# A nanobody against a polymerase nucleotidyl transferase domain-containing protein

The target is a polymerase nucleotidyl transferase domain-containing protein, possibly a single domain of it.

Target sequence: MTEHYSKTIDEIVRRITEKISPLKVILFGSYAYGSPTKDSDIDLLVIKESSLPRHHRAKEVRRILRGMKVAVDIIVYTPEEIKKWEGVDTAFITGVLKKGKILYG

Starting nanobody: QVQLVESGGGLVQSGDSLRLSCTASGRLSSFKYLGWYRQAPGKRRELVADIYGKSFTNYADSVKGRFTISRDNTKDTVYLQMNSLKPEDTAVYYCNAFDPQLFEHYWGKGTQVTVSS

Residues are numbered sequentially along each chain, not by an antibody scheme. Every structure and binding verdict here comes from computation rather than experiment.

The nanobody lays CDR3 along target Arg54, His55, Ile75, Tyr77 and Trp85. In CDR1, Lys32 pairs with target Asp41, Asp43 and Asp73, and Tyr33 rests on target Phe92. CDR2 reaches target Ser30, Tyr33 and Lys99, while the framework meets target Ala91. Each step alters the reference, the best design so far. Substituted residues always belong to the binder.

## Asp50 to Asn and Phe103 to Asn

Asp50 in CDR2 rests on target Ala91, and Phe103 in CDR3 packs against target Arg54, Tyr77, Trp85 and Ile93. Taken together, the substitutions appear to disfavor binding strongly in the model. No reliable pose emerges. A small amide probably covers that largely nonpolar patch poorly, although the lost charge at position 50 may also matter.

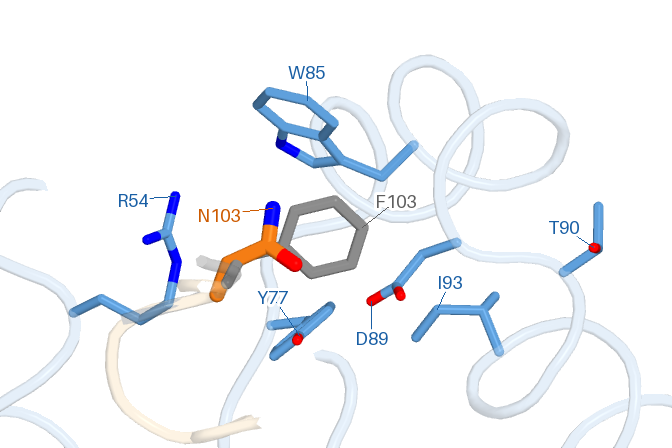
Phe103 to Asn near target Arg54, Tyr77, Trp85 and Ile93, with the old side chain gray, the new one orange and target residues blue. These views use one predicted model apiece and draw its polar contacts as dashes; some don't hold up in repeat predictions, and the text doesn't count them.

## Tyr33 to Val and Asn58 to Asp

Binder Tyr33 lies on target Phe92, and Asn58 in CDR2 hydrogen-bonds to target Lys99. Once both are replaced, the binder is predicted to hold the target about as before. Valine still reaches Phe92 and aspartate forms a salt bridge with Lys99, while binder Phe103 leaves target Ile93. Gains and losses may cancel, and neither substitution is kept.

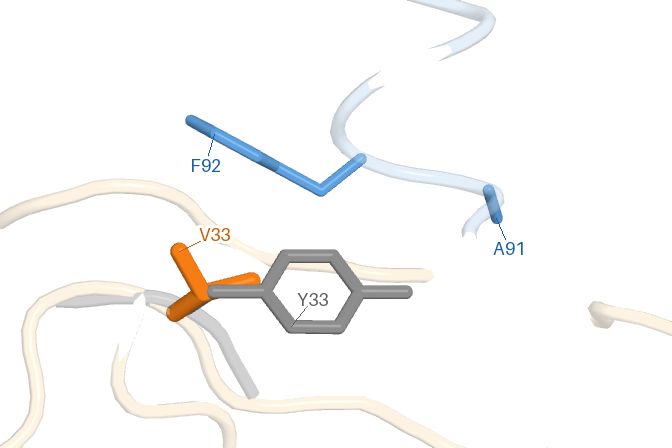
Tyr33 to Val beside target Ala91 and Phe92.

## Leu102 to Trp and Phe103 to Leu

Leu102 touches target His55 and bonds through its backbone to target Arg54, next to Phe103 on the Tyr77 and Trp85 patch. The computed verdict on this CDR3 pair: binding worsens. The model cannot place the variant with confidence, so no contacts explain the result.

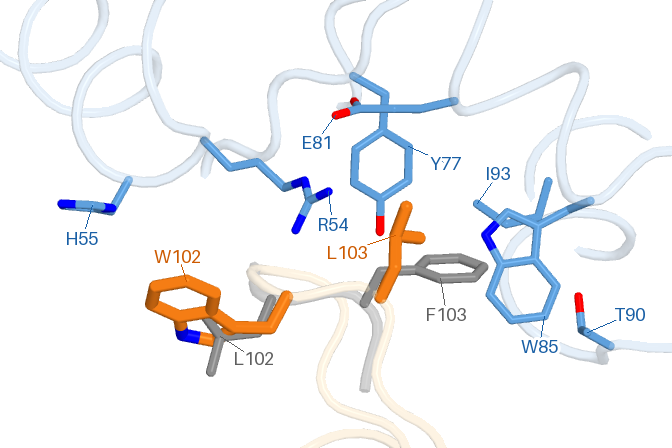
Leu102 to Trp and Phe103 to Leu near target Arg54, His55, Tyr77 and Trp85.

## Asp50 to Glu and His105 to Gln

Asp50 sits against target Ala91, and His105 in CDR3 against target Thr90. With these substitutions, the binder ends up binding better in the prediction, and the variant becomes the reference.

Glu50 forms a salt bridge with target Lys99, plausibly thanks to its extra methylene, and Gln105 packs on target Trp85. The pose shifts: framework Tyr37 engages target Thr90, and Lys32 gives up its bridges to target Asp41 and Asp43. Either substitution could be responsible for the gain.

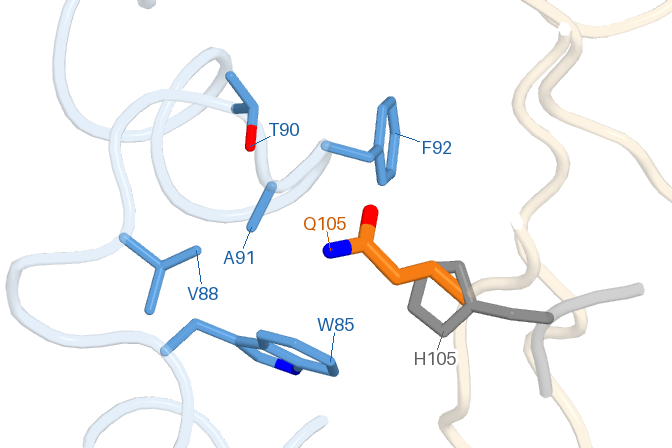
His105 to Gln among target Trp85, Val88, Thr90, Ala91 and Phe92.

## Tyr33 to Leu and Gln101 to Ala

Binder Tyr33 contacts target Phe92, and the backbone of Gln101 in CDR3 now bonds to target Arg54. Owing to this pair, the modelled complex weakens greatly, and no dependable pose remains. Valine was tolerated at position 33 earlier, which casts some suspicion on Ala101, but neither change is isolated.

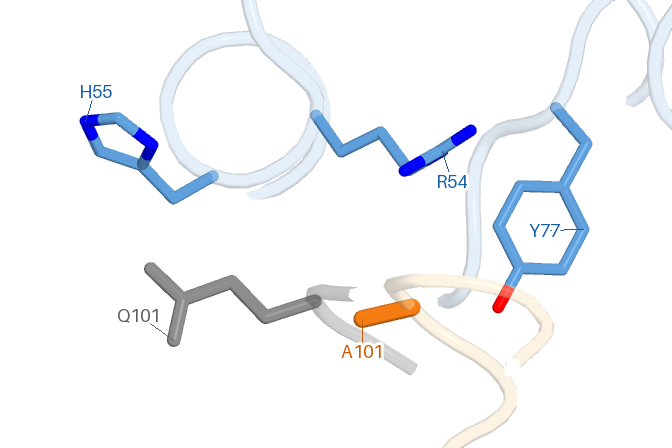
Gln101 to Ala, laid onto the reference pose, near target Arg54, His55 and Tyr77.

## Tyr52 to Met and Ser55 to Asn

In CDR2, Tyr52 spans target Phe28, Asp43, Asp73, Ile75 and Phe92, while Ser55 only grazes target Ser30 and Asp39 to Asp41. Taken as a pair, the substitutions appear to disfavor predicted binding. Met52 retains only Phe28, and Asn55 finds no lasting partner. A flexible chain probably cannot cover this mixed surface as a phenol ring does.

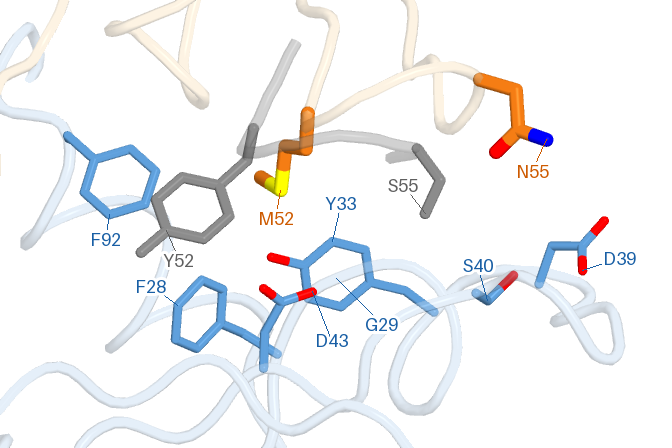
Tyr52 to Met and Ser55 to Asn near target Phe28, Asp39, Ser40, Asp43 and Phe92.

## Glu50 to Asp and Gln101 to Asn

Glu50 pairs with target Lys99, and the Gln101 backbone bonds to target Arg54. Once each is shortened by a methylene, the binder is expected to bind far more loosely. Asp50 has no stable contact, and Asn101 merely brushes target Arg54, His55 and Ala58. The chemical groups are unchanged, which suggests that reach matters at one or both sites.

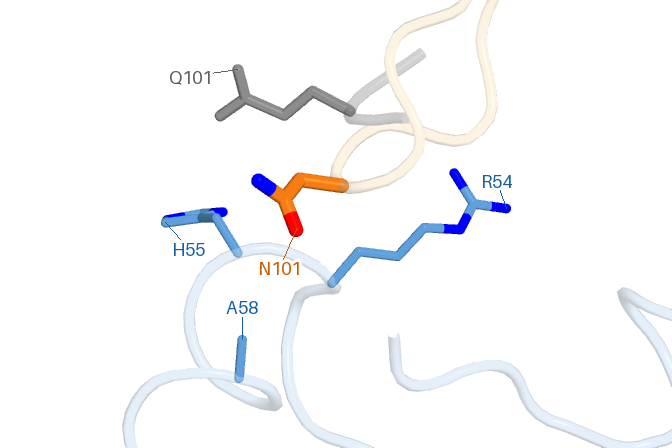
Gln101 to Asn beside target Arg54, His55 and Ala58.

## Phe56 to Tyr

Phe56 in CDR2 lies over target Gly29, Ser30 and Tyr33. The predicted verdict on binding: steady. Tyrosine covers the same residues, and its hydroxyl seems to add nothing useful. Elsewhere, binder Glu104 loses its salt bridge to target Lys84 at little apparent cost. The reference keeps phenylalanine.

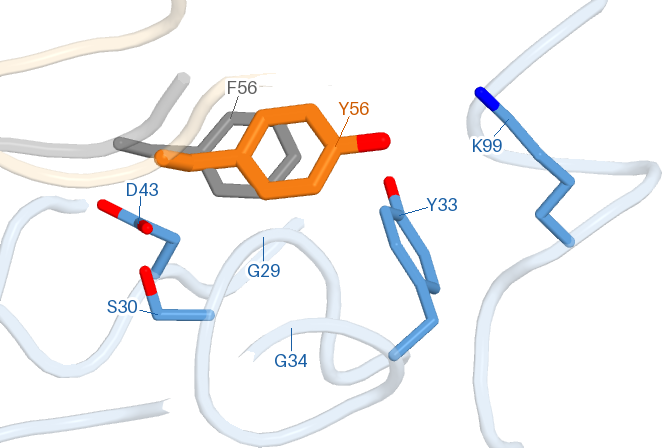
Phe56 to Tyr near target Gly29, Ser30 and Tyr33.

## Phe56 to His

The same ring over target Gly29, Ser30 and Tyr33 now gives way to an imidazole. As for this substitution, the binder ends up binding worse in the model. His56 touches only Ser30, and the pose shifts, moving binder Tyr37 from target Thr90 to Ala91. The polar ring may favor a poorer seating of the whole nanobody.

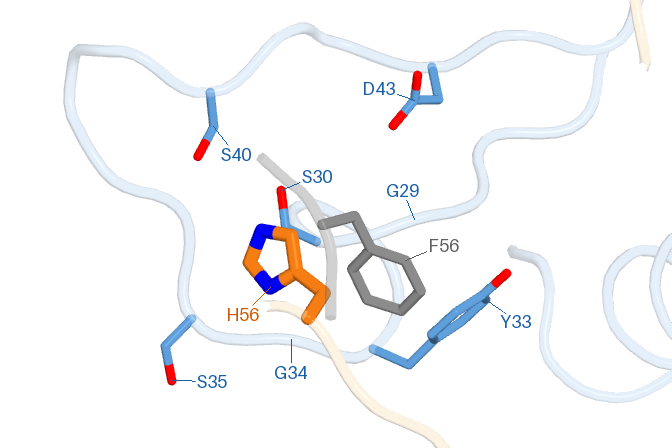
Phe56 to His near target Gly29, Ser30, Tyr33 and Gly34.

## Phe56 to Ala and Pro100 to Ile

Phe56 covers target Gly29, Ser30 and Tyr33, whereas Pro100 in CDR3 only skims target Arg54 and Tyr77 in the current pose. Owing to the two substitutions, the predicted complex strengthens, and both are carried forward.

Ile100 packs on target Ile75 and makes a backbone hydrogen bond to Tyr77. Ala56 stays against Gly29 and Ser30, binder Asn58 takes up target Tyr33, and binder Phe98 gains target Trp85. Better nonpolar packing by CDR3 is a plausible cause, though the credit cannot be divided. A ring at position 56 is evidently dispensable here.

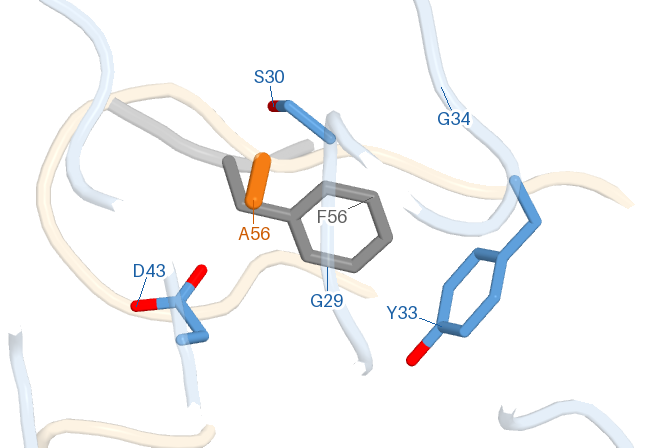
Phe56 to Ala near target Gly29, Ser30 and Tyr33.

## Ile100 to Phe

Ile100 rests on target Ile75, with its backbone bonded to target Tyr77. Taken on its own, phenylalanine appears to disfavor binding in the model. It keeps both contacts and adds target Phe92, but binder Leu102 loses its backbone bond to target Arg54. The larger ring may nudge the loop out of place, so that extra contact brings no benefit.

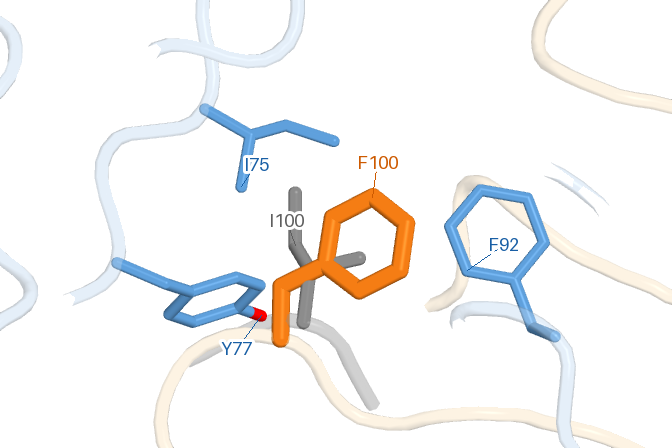
Ile100 to Phe among target Ile75, Tyr77 and Phe92.

## Glu50 to Asn and Asn58 to Ala

Glu50 bridges to target Lys99, and Asn58 leans on target Tyr33. Once this CDR2 variant is made, predicted binding is far looser, and the model settles on no trustworthy pose. Asparagine is shorter than glutamate and uncharged, so loss of the salt bridge is a likely factor, with Ala58 perhaps contributing.

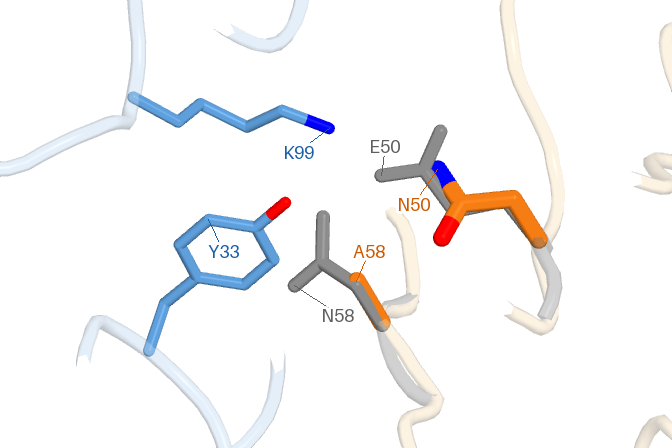
Glu50 to Asn and Asn58 to Ala, laid onto the reference pose, near target Tyr33 and Lys99.

## Phe103 to Met

Phe103 now packs against target Arg54, Tyr77, Glu81, Lys84 and Trp85. The computed verdict on methionine: binding improves, and this variant becomes the reference.

Met103 keeps all those partners except Lys84. Nearby, binder Phe98 gains target Ile93, Ile100 gains target Phe92, and Gln105 takes over from Tyr37 in bonding to the backbone of target Thr90. A long, flexible, nonpolar chain seems to fill the site while letting the rest of CDR3 settle closer.

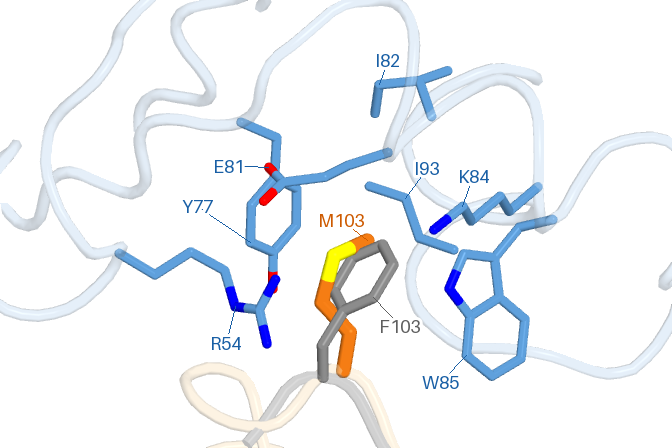
Phe103 to Met among target Arg54, Tyr77, Glu81, Lys84 and Trp85.

## Tyr52 to Gly and Thr57 to Ser

Tyr52 stretches from target Phe28 to Asp43, Asp73, Ile75 and Phe92, while Thr57 in CDR2 lightly touches target Ser30 and Gly34. With this pair, the binder ends up far worse in predicted binding. Gly52 holds nothing steadily, Ser57 stays peripheral, and CDR3 loses some packing on target Trp85 and Phe92. The missing ring is the likelier cause.

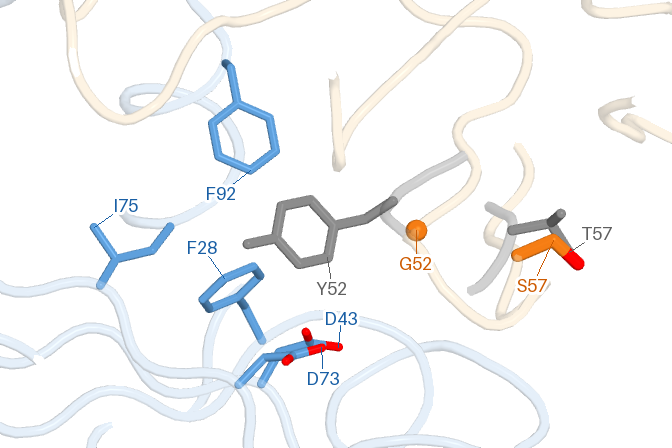
Tyr52 to Gly and Thr57 to Ser, with target Phe28, Asp43, Asp73, Ile75 and Phe92.

## Ala56 to Ile and Ile100 to Pro

Ala56 touches target Gly29, and Ile100 packs on target Ile75 and Phe92 while bonding to Tyr77. Owing to these substitutions, the complex is predicted to weaken sharply. Pro100 keeps the same partners and Ile56 adds target Ser30 and Tyr33, so local contacts do not explain the decline. It may stem from a shift in pose, which separates binder Tyr52 from target Ile75 and framework Arg44 from target Asp89.

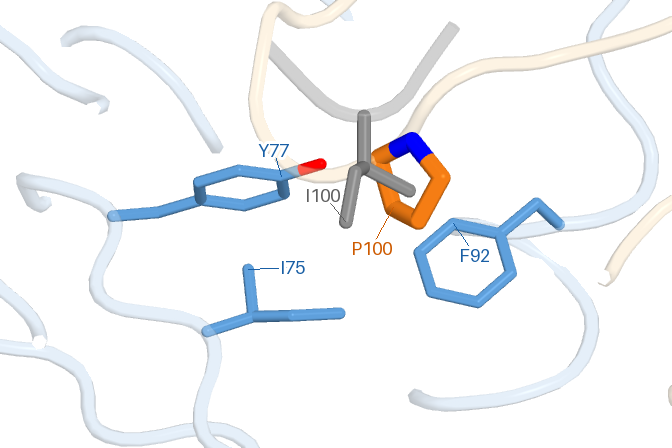
Ile100 to Pro beside target Ile75, Tyr77 and Phe92.

## Tyr52 to Met and Met103 to Ser

Tyr52 occupies the site between target Phe28, Ile75 and Phe92, and Met103 lies along target Arg54, Tyr77, Glu81 and Trp85. Taken together, the changes appear to disfavor modelled binding heavily. The pose moves, Met52 slips to target Gly29 and Ser30, and Ser103 retains only Arg54. Binder Phe98 also leaves target Trp85 and Ile93. Both anchors probably fail together.

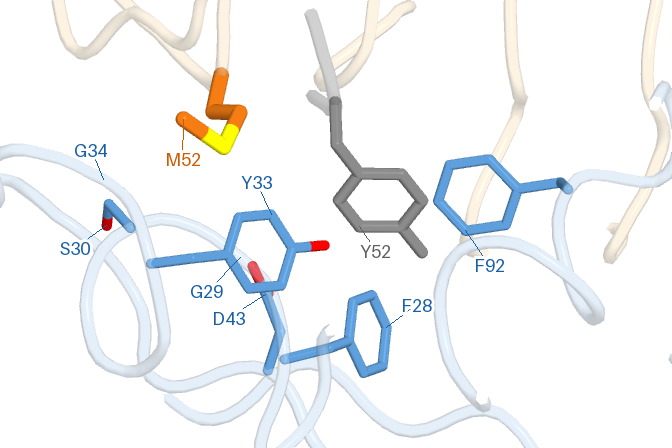
Tyr52 to Met near target Phe28, Gly29, Ser30, Asp43 and Phe92.

## Ile100 to Phe and Met103 to Leu

Ile100 contacts target Ile75, Tyr77 and Phe92, and Met103 runs from target Arg54 to Trp85. Once both are replaced, the binder is expected to hold the target much more loosely. Phe100 keeps those partners, but Leu103 misses Arg54, and binder Gln105 loses its bond to target Thr90. Phe100 was already unfavorable alone, and leucine's shorter, branched chain may add to the cost.

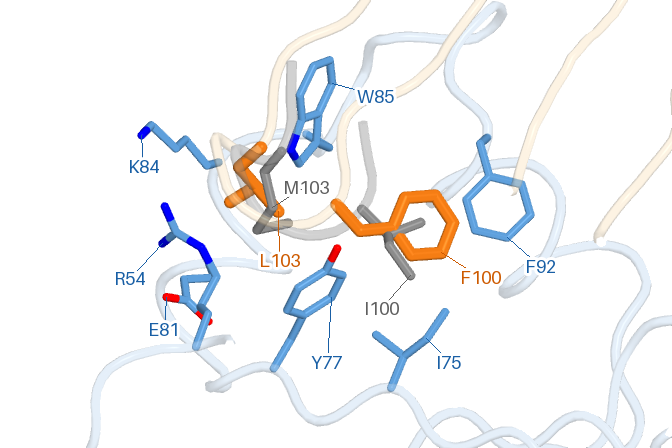
Ile100 to Phe and Met103 to Leu near target Arg54, Ile75, Tyr77, Trp85 and Phe92.

## Tyr52 to Ser and Ile100 to Val

Tyr52 and Ile100 both press on target Ile75 and Phe92, and the tyrosine also meets target Phe28, Asp43 and Asp73. The predicted verdict: binding is greatly worsened. Ser52 only brushes Asp43, and Val100 no longer reaches Phe92. Binder Lys32 regains its bridges to target Asp41 and Asp43, but these apparently cannot make up for the lost packing.

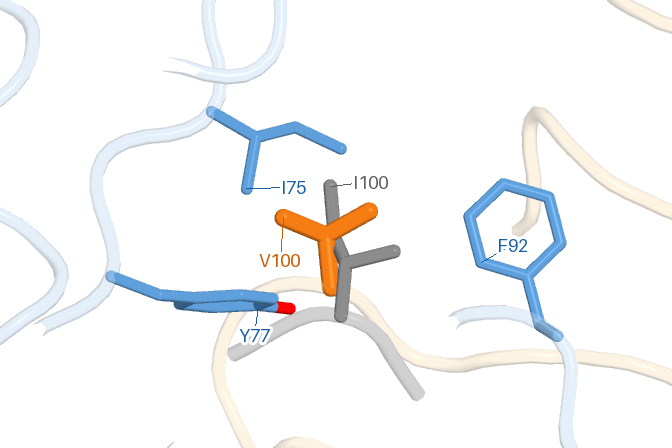
Ile100 to Val beside target Ile75, Tyr77 and Phe92.

## Tyr52 to Lys

Tyr52 lies against target Asp43 and Asp73 as well as the nonpolar Phe28, Ile75 and Phe92. As for lysine here, the binder ends up binding far worse in the prediction, with no credible pose. Although the aspartates offer opposite charge, this lone substitution suggests that the site depends more on a broad ring against its nonpolar walls.

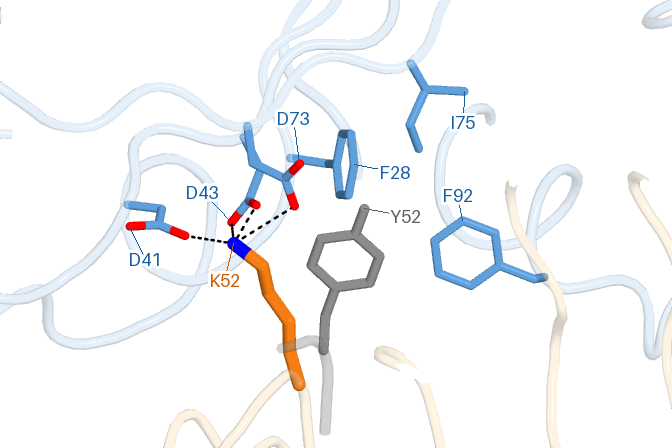
Tyr52 to Lys near target Phe28, Asp41, Asp43, Asp73, Ile75 and Phe92.

## What the target wants from a binder

The best design carries Asp50 to Glu, Phe56 to Ala, Pro100 to Ile, Phe103 to Met and His105 to Gln. It is predicted to bind far better than the start, with a confidently modelled interface.

Final nanobody: QVQLVESGGGLVQSGDSLRLSCTASGRLSSFKYLGWYRQAPGKRRELVAEIYGKSATNYADSVKGRFTISRDNTKDTVYLQMNSLKPEDTAVYYCNAFDIQLMEQYWGKGTQVTVSS

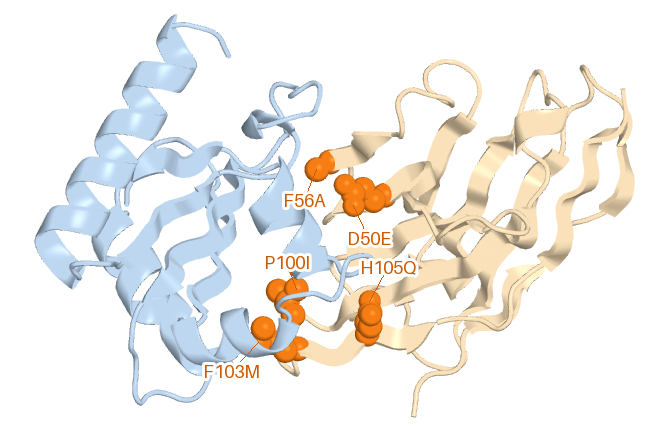
The final complex, with the target pale blue, the binder pale orange and the side chains that differ from the start as orange spheres.

The predictions favor a nonpolar core built from binder Tyr52, Phe98, Ile100 and Met103, covering target Phe28, Ile75, Tyr77, Trp85, Phe92 and Ile93. Position 52 suits tyrosine, since every variant lacking it fares worse. Position 100 suits isoleucine over phenylalanine, and position 103 suits flexible methionine over phenylalanine.

Around this core, the models favor a long acidic side chain at position 50 to reach target Lys99, and CDR3 backbone bonds to target Arg54 and Tyr77. The best design also has Gln101 at target His55, Gln105 at target Trp85 and Thr90, and a small alanine at position 56, though none of these is tested alone.

The predictions argue against histidine at position 56 and, on the weaker evidence of paired substitutions, against shortening positions 50 and 101 or placing small polar residues at 103. They also caution against trading core packing for salt bridges from binder Lys32 to target Asp41 and Asp43, which reappear only in designs computed to bind less well than their reference.